Biochemist: A glutamine on one strand of our target, large ribosomal subunit protein bL12c, offers both its backbone and its side chain to an antibody Fv.

The target is: MSTKTNEILDILKSITLLEAAELVSQIEETFGVDASAPVGGGFMAAPGGAGTAAAEIVEEKTTFDVIIEDVASDKRVPVLKVVRNLTSLDLKEAKEAITSLPKVIQQGVSKDDAEASKKQLEDAGAKVKIS

The starting Fv, numbered sequentially along each chain, is: VH: DVQLQESGPSLVKPSQTLSLTCSVTGDSVEDNQWSWIRKFPGNRLEYMGYVNLDGNPFYNPSLKSRISITRDTSKNQYYLDLNSVTTEDTATYYCANGRLSYWGQGTLVTVSA VL: DIVLTQSPATLSVTPGNSVSLSCRASQSVGEMLHWYQQKSHESPRLLIKYATKLESGIPSRFRGRGRGTRFRLSINSVETEDFGMYFCQQSSNRLLTFGGGTKLEIK

Predicted complex (target, then binder):
Amino acid sequence: MSTKTNEILDILKSITLLEAAELVSQIEETFGVDASAPVGGGFMAAPGGAGTAAAEIVEEKTTFDVIIEDVASDKRVPVLKVVRNLTSLDLKEAKEAITSLPKVIQQGVSKDDAEASKKQLEDAGAKVKIS
Amino acid sequence: DVQLQESGPSLVKPSQTLSLTCSVTGDSVEDNQWSWIRKFPGNRLEYMGYVNLDGNPFYNPSLKSRISITRDTSKNQYYLDLNSVTTEDTATYYCANGRLSYWGQGTLVTVSA
Amino acid sequence: DIVLTQSPATLSVTPGNSVSLSCRASQSVGEMLHWYQQKSHESPRLLIKYATKLESGIPSRFRGRGRGTRFRLSINSVETEDFGMYFCQQSSNRLLTFGGGTKLEIK
Repeated sequence: MSTKTNEILDILKSITLLEAAELVSQIEETFGVDASAPVGGGFMAAPGGAGTAAAEIVEEKTTFDVIIEDVASDKRVPVLKVVRNLTSLDLKEAKEAITSLPKVIQQGVSKDDAEASKKQLEDAGAKVKIS
Repeated sequence: DVQLQESGPSLVKPSQTLSLTCSVTGDSVEDNQWSWIRKFPGNRLEYMGYVNLDGNPFYNPSLKSRISITRDTSKNQYYLDLNSVTTEDTATYYCANGRLSYWGQGTLVTVSA
Repeated sequence: DIVLTQSPATLSVTPGNSVSLSCRASQSVGEMLHWYQQKSHESPRLLIKYATKLESGIPSRFRGRGRGTRFRLSINSVETEDFGMYFCQQSSNRLLTFGGGTKLEIK
């Protein structure tokens, strides 16, 4: 166990439960991981690419994200209207979304809803990906 | 300054249609997305759906066979119709804007024989 | 549906102390999570929008944190007017959902 590991353990012994909860939240935010998940992120020797990528080999996907990848400059107004119709964004927020592409505009929707949103956005002139 | 106010009956019999009106001031109903939300006894909130800027609705799938959300731009109002109500539809009903930053005061609707 | 799980269900606190309320989403909602307060016989009041942004007119003792699936609402130095129900709500898709709420009550 490294000297740094021992120092971290000593600090952990002295913090309150509230401080520990905050630390877990900060770790999750900083590293982009879910600390409550049993998957050990690909830092263990076991996964060789397959482990981390294989952890994503799970059941059939039931929820989808709708991503606008590109909008031609002459199509921004019609795409903006569709974004406002598909989301709860106000005008300023919708404008910001379509100027910082690629942008996820819907998360966790059904396949049918994702395809319907994609069609509306594509009909308005956007390049759209469902993932 | 947007203001919303619900109106309609406070008592509805089972199997009937619950009909509510939201009157909007301080904004034009055609310029925003407008929502209905209800709060059941026991503090559970349920999003019911919206009418968008084009007048097209979205409905919570759990309600989709019973719900209609429409608007009247000349009266600056939008409406909730919920068909075939049961006692489980007893709730406080709220109208709100699309961002849910402005809410009406809420109206309690009781479904009872 | 995106399920939002709030904990604790009830939180008892002495005025002047600080509290933290938790909201967990069943899947990532990015930053599209909002916090509301509802006092008895009142409509919900938006406190925090987009996880961290204070709504106009809300006291700075309210603070939001989080992204993805884990979110917290902190109230620094709770005042007597802060007691009531607190709800999180997500807007990452068209079907908006709410958490089950946390009741903040006097200890």

Structural biologist: Every structure and binding effect here is computed rather than measured.

Biochemist: The first mutant combines heavy-chain G98H with light-chain V29I and Y50I. The glycine grazes target S88, the valine grazes target Q107, and the tyrosine hydrogen-bonds to target E93. Would these swaps improve the binder?

Structural biologist: Probably, yes, and greatly, so they carry forward. Heavy-chain H98 hydrogen-bonds to target T87's backbone and rests against target S88, while light-chain I50 has no steady contact. Histidine may fill space that glycine leaves empty, though its effect isn't isolated.

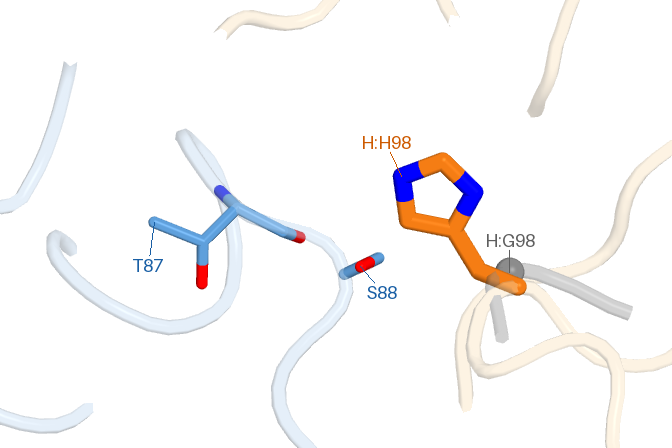
Heavy-chain G98H beside target T87 and S88, with old side chains gray, new ones orange and target residues blue. These views use one predicted model apiece and draw its polar contacts as dashes; a bond that most other predictions lack is treated as absent in the text.

Biochemist: Light-chain I29V and S92A change an isoleucine skimming target Q107 and a serine packed against it, bonded backbone to backbone. Beneficial, detrimental or neutral?

Structural biologist: Beneficial, by prediction, and both stay. Alanine keeps the backbone bond and valine remains marginal, suggesting the serine hydroxyl is dispensable.

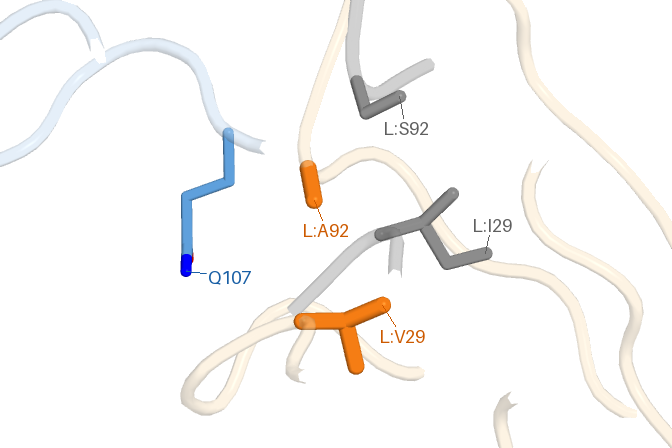
Light-chain S92A and I29V beside target Q107.

Biochemist: Heavy-chain N52 lies against target N85. Does N52L disrupt association?

Structural biologist: Yes, severe disruption is predicted. Leucine keeps that contact, but neighbours lose interactions with target K81, R84 and T87. The polar asparagine may help organize this patch.

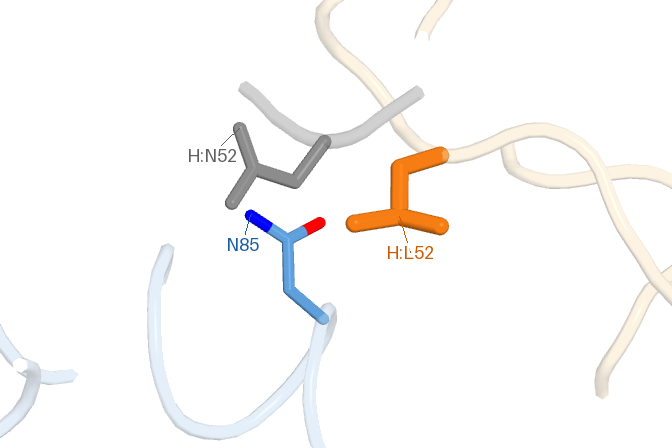
Heavy-chain N52L beside target N85.

Biochemist: Heavy-chain D31 hardly reaches target R84. Would D31N help?

Structural biologist: Probably not; the binder looks unchanged, so aspartate stays. Asparagine is equally peripheral, which may be why the charge matters little.

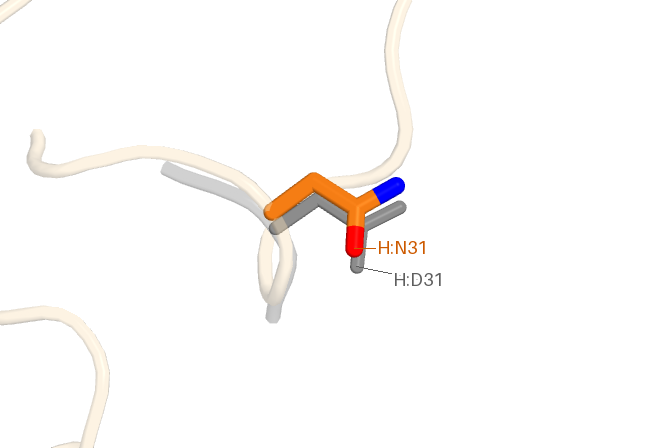
Heavy-chain D31N, with no target residue close enough to draw.

Biochemist: How would you label heavy-chain H98K with light-chain E31D and I50Y? The histidine holds target T87 and S88; the others brush target K103 and E93, respectively.

Structural biologist: Strongly detrimental, in the model. Lysine bonds to the target backbone at N85 and T87, and tyrosine meets target L89, but the pose shifts and heavy-chain R99 loses its salt bridge to target D90. The new contacts may come at the expense of the overall fit.

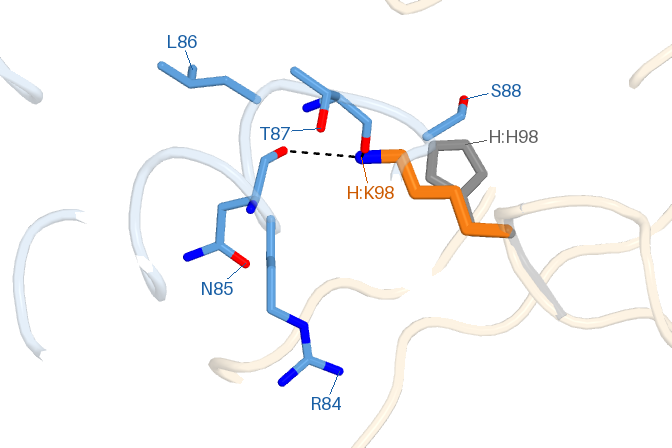
Heavy-chain H98K near target N85, T87 and S88, with the old binder laid onto the new pose.

Biochemist: Light-chain A92 bonds to target Q107's backbone. Does A92V disrupt association?

Structural biologist: Yes, predicted association suffers badly. Valine keeps the bond and adds packing there, so the contacts don't explain it. Perhaps a branched side chain strains the loop.

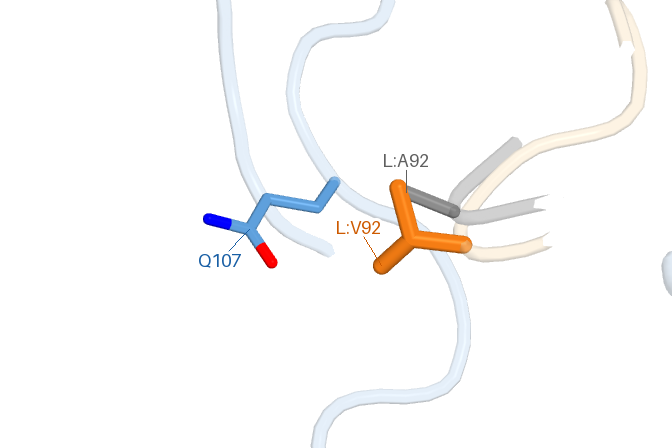
Light-chain A92V beside target Q107.

Biochemist: Take heavy-chain H98S with light-chain I50Y and A92S. The old residues respectively hold target T87 and S88, skim E93 and bond to Q107. Any improvement?

Structural biologist: Probably not; it looks far worse than the best design so far. The light-chain swaps add hydrogen bonds to target E93 and Q107, but light-chain G30 loses its bond to Q107. Heavy-chain S98 makes none to target T87, perhaps being too short.

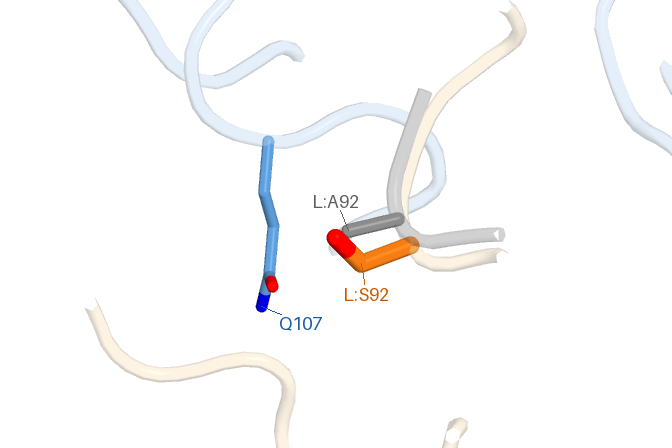
Light-chain A92S beside target Q107.

Biochemist: Heavy-chain Q33 hydrogen-bonds to the target backbone at R84 and T87. Is Q33P beneficial, detrimental or neutral?

Structural biologist: Beneficial, as computed, and it joins the best design so far. Proline gives up both bonds and only grazes target R84, but heavy-chain D31's backbone gains a bond to that arginine. The ring may hold the loop in a suitable shape.

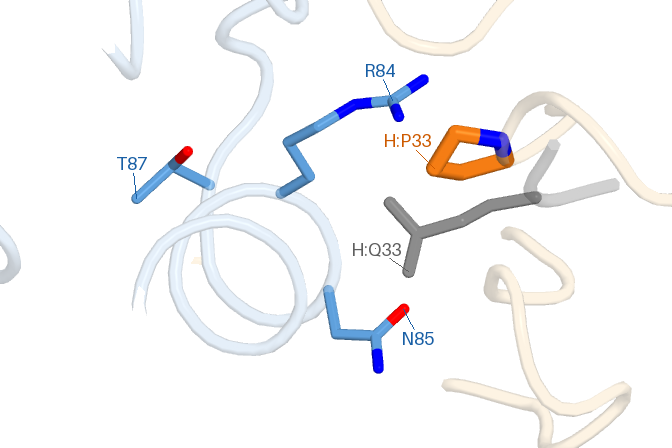
Heavy-chain Q33P beside target R84, N85 and T87.

Biochemist: Heavy-chain R99 forms salt bridges with target D90 and E93, and light-chain S28 brushes target Q107. Do R99N and S28K together disrupt association?

Structural biologist: No, predicted association is about the same, and neither is kept. Asparagine hydrogen-bonds to target D90, while the new lysine stays marginal. Light-chain K49 picks up a salt bridge to target E93, possibly compensating.

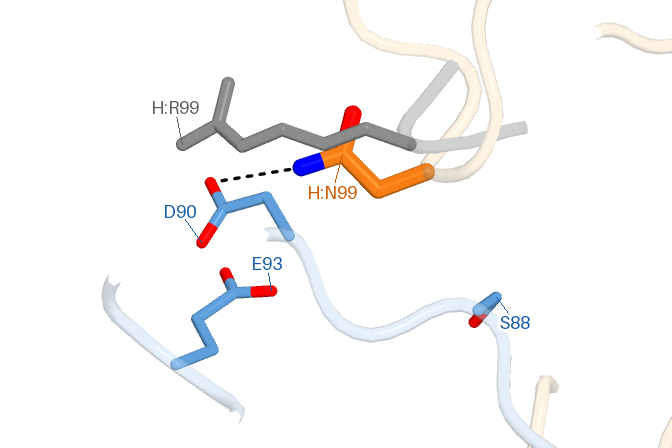
Heavy-chain R99N beside target S88, D90 and E93.

Biochemist: Would heavy-chain P33S with light-chain N93S make a better binder? The proline skims target R84; the asparagine bonds to target Q107's backbone and leans on V109.

Structural biologist: Probably not; it looks worse. Both serines make only glancing contacts, and light-chain S91 loses its bond to target S88, despite gains elsewhere. Lost rigidity or lost reach could be responsible.

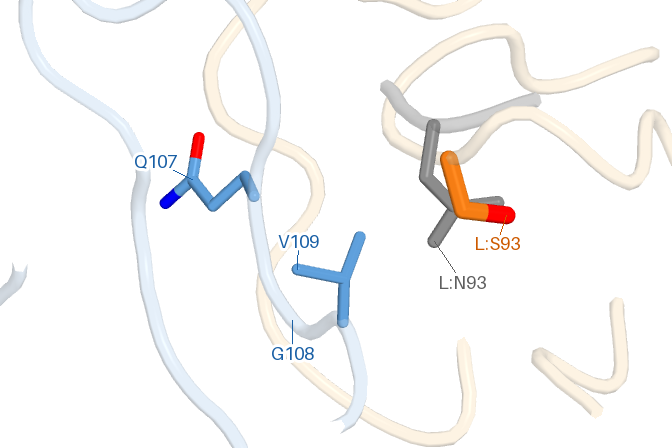
Light-chain N93S beside target Q107, G108 and V109.

Biochemist: Heavy-chain R99G removes the arginine pairing with target D90 and E93, while light-chain S91N replaces a serine bonded to target S88. Which label fits?

Structural biologist: Detrimental, by a large predicted margin. Asparagine keeps the bond and adds packing, but glycine scarcely meets the target. Light-chain K49 bridges to both acids, so charge pairing alone seems insufficient. Glycine may loosen the loop, or asparagine may crowd its site.

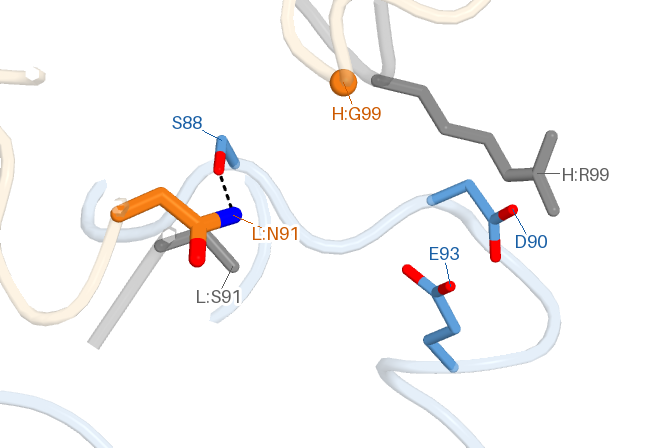
Heavy-chain R99G and light-chain S91N beside target S88, D90 and E93.

Biochemist: Heavy-chain H98G and light-chain A92S replace the residues bonded to the target backbone at T87 and Q107. Is association disrupted?

Structural biologist: Yes, it is predicted to fare far worse. No reliable pose emerges, so contacts can't tell us why.

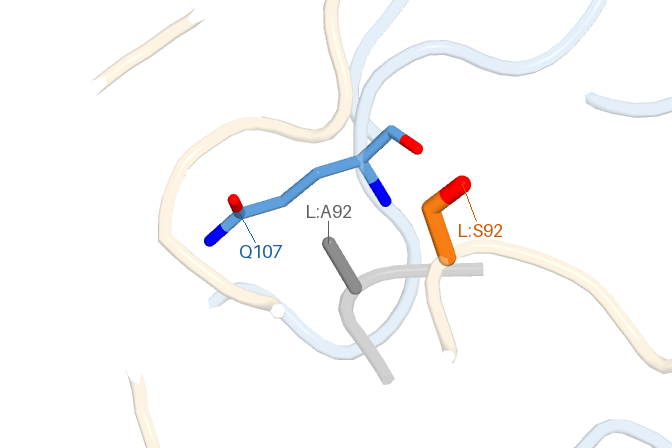
Light-chain A92S beside target Q107.

Biochemist: Light-chain Q27 just reaches target Q107 and G108. Would Q27N improve things?

Structural biologist: Probably not; it looks level with the best design so far, and glutamine stays. The shorter amide only brushes target G108, consistent with a position on the rim.

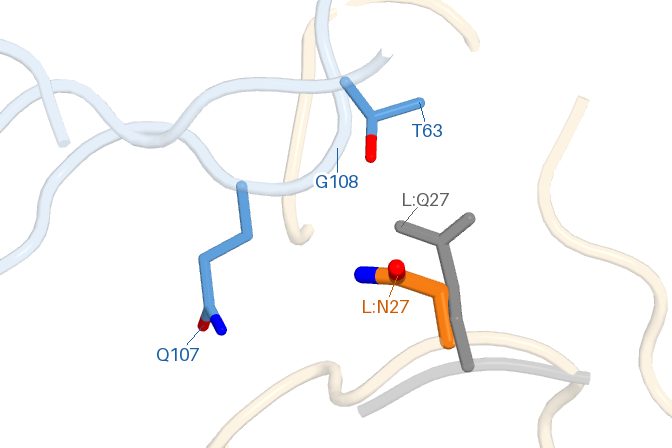
Light-chain Q27N near target T63, Q107 and G108.

Biochemist: Choose a label for heavy-chain D31E and P33G with light-chain R94L. The aspartate's backbone bonds to target R84, the proline grazes it, and the arginine rests on target L86.

Structural biologist: Detrimental, the prediction says. Glutamate keeps the backbone bond and leucine lies against target L86 and T87, but glycine has no steady contact, and heavy-chain R99 loses its bridge to target D90. A looser loop is plausible, though no swap is isolated.

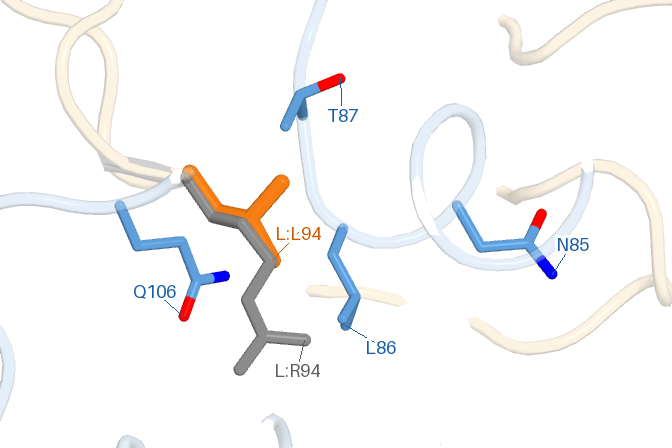
Light-chain R94L near target L86 and T87, with the old binder laid onto the new pose.

Biochemist: Which design comes out best overall?

Structural biologist: The one carrying heavy-chain Q33P and G98H with light-chain Y50I and S92A. It is predicted to be far better than the start, with a confidently modelled interface.

Its sequence is: VH: DVQLQESGPSLVKPSQTLSLTCSVTGDSVEDNPWSWIRKFPGNRLEYMGYVNLDGNPFYNPSLKSRISITRDTSKNQYYLDLNSVTTEDTATYYCANHRLSYWGQGTLVTVSA VL: DIVLTQSPATLSVTPGNSVSLSCRASQSVGEMLHWYQQKSHESPRLLIKIATKLESGIPSRFRGRGRGTRFRLSINSVETEDFGMYFCQQSANRLLTFGGGTKLEIK

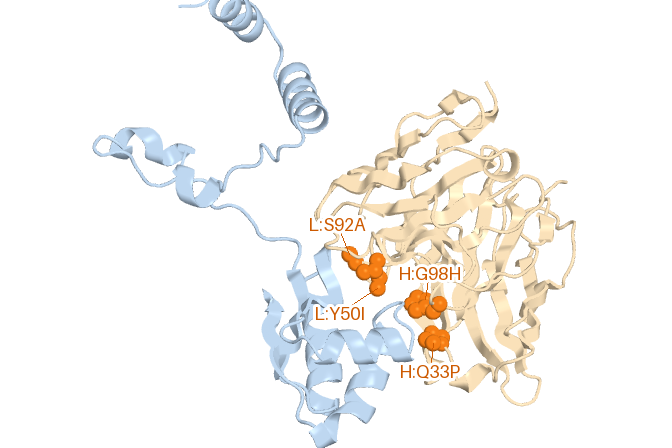
The final complex, with the target pale blue, the binder pale orange and side chains that differ from the start as orange spheres.

Biochemist: So what does this target want?

Structural biologist: The predictions favor loops that fit its exposed backbone: histidine at heavy-chain 98 against target T87 and S88, rigid proline at heavy-chain 33 near target R84, and small alanine at light-chain 92, beside light-chain N93, along target Q107. Polar heavy-chain N52 suits target N85. Heavy-chain D54 complements target K81, and heavy-chain R99 complements target D90 and E93, though asparagine passes at 99 in one combination.

They argue against leucine at heavy-chain 52 and valine at light-chain 92. Less certainly, since those swaps come in groups, they disfavor replacing the histidine or proline, or putting glycine at heavy-chain 99.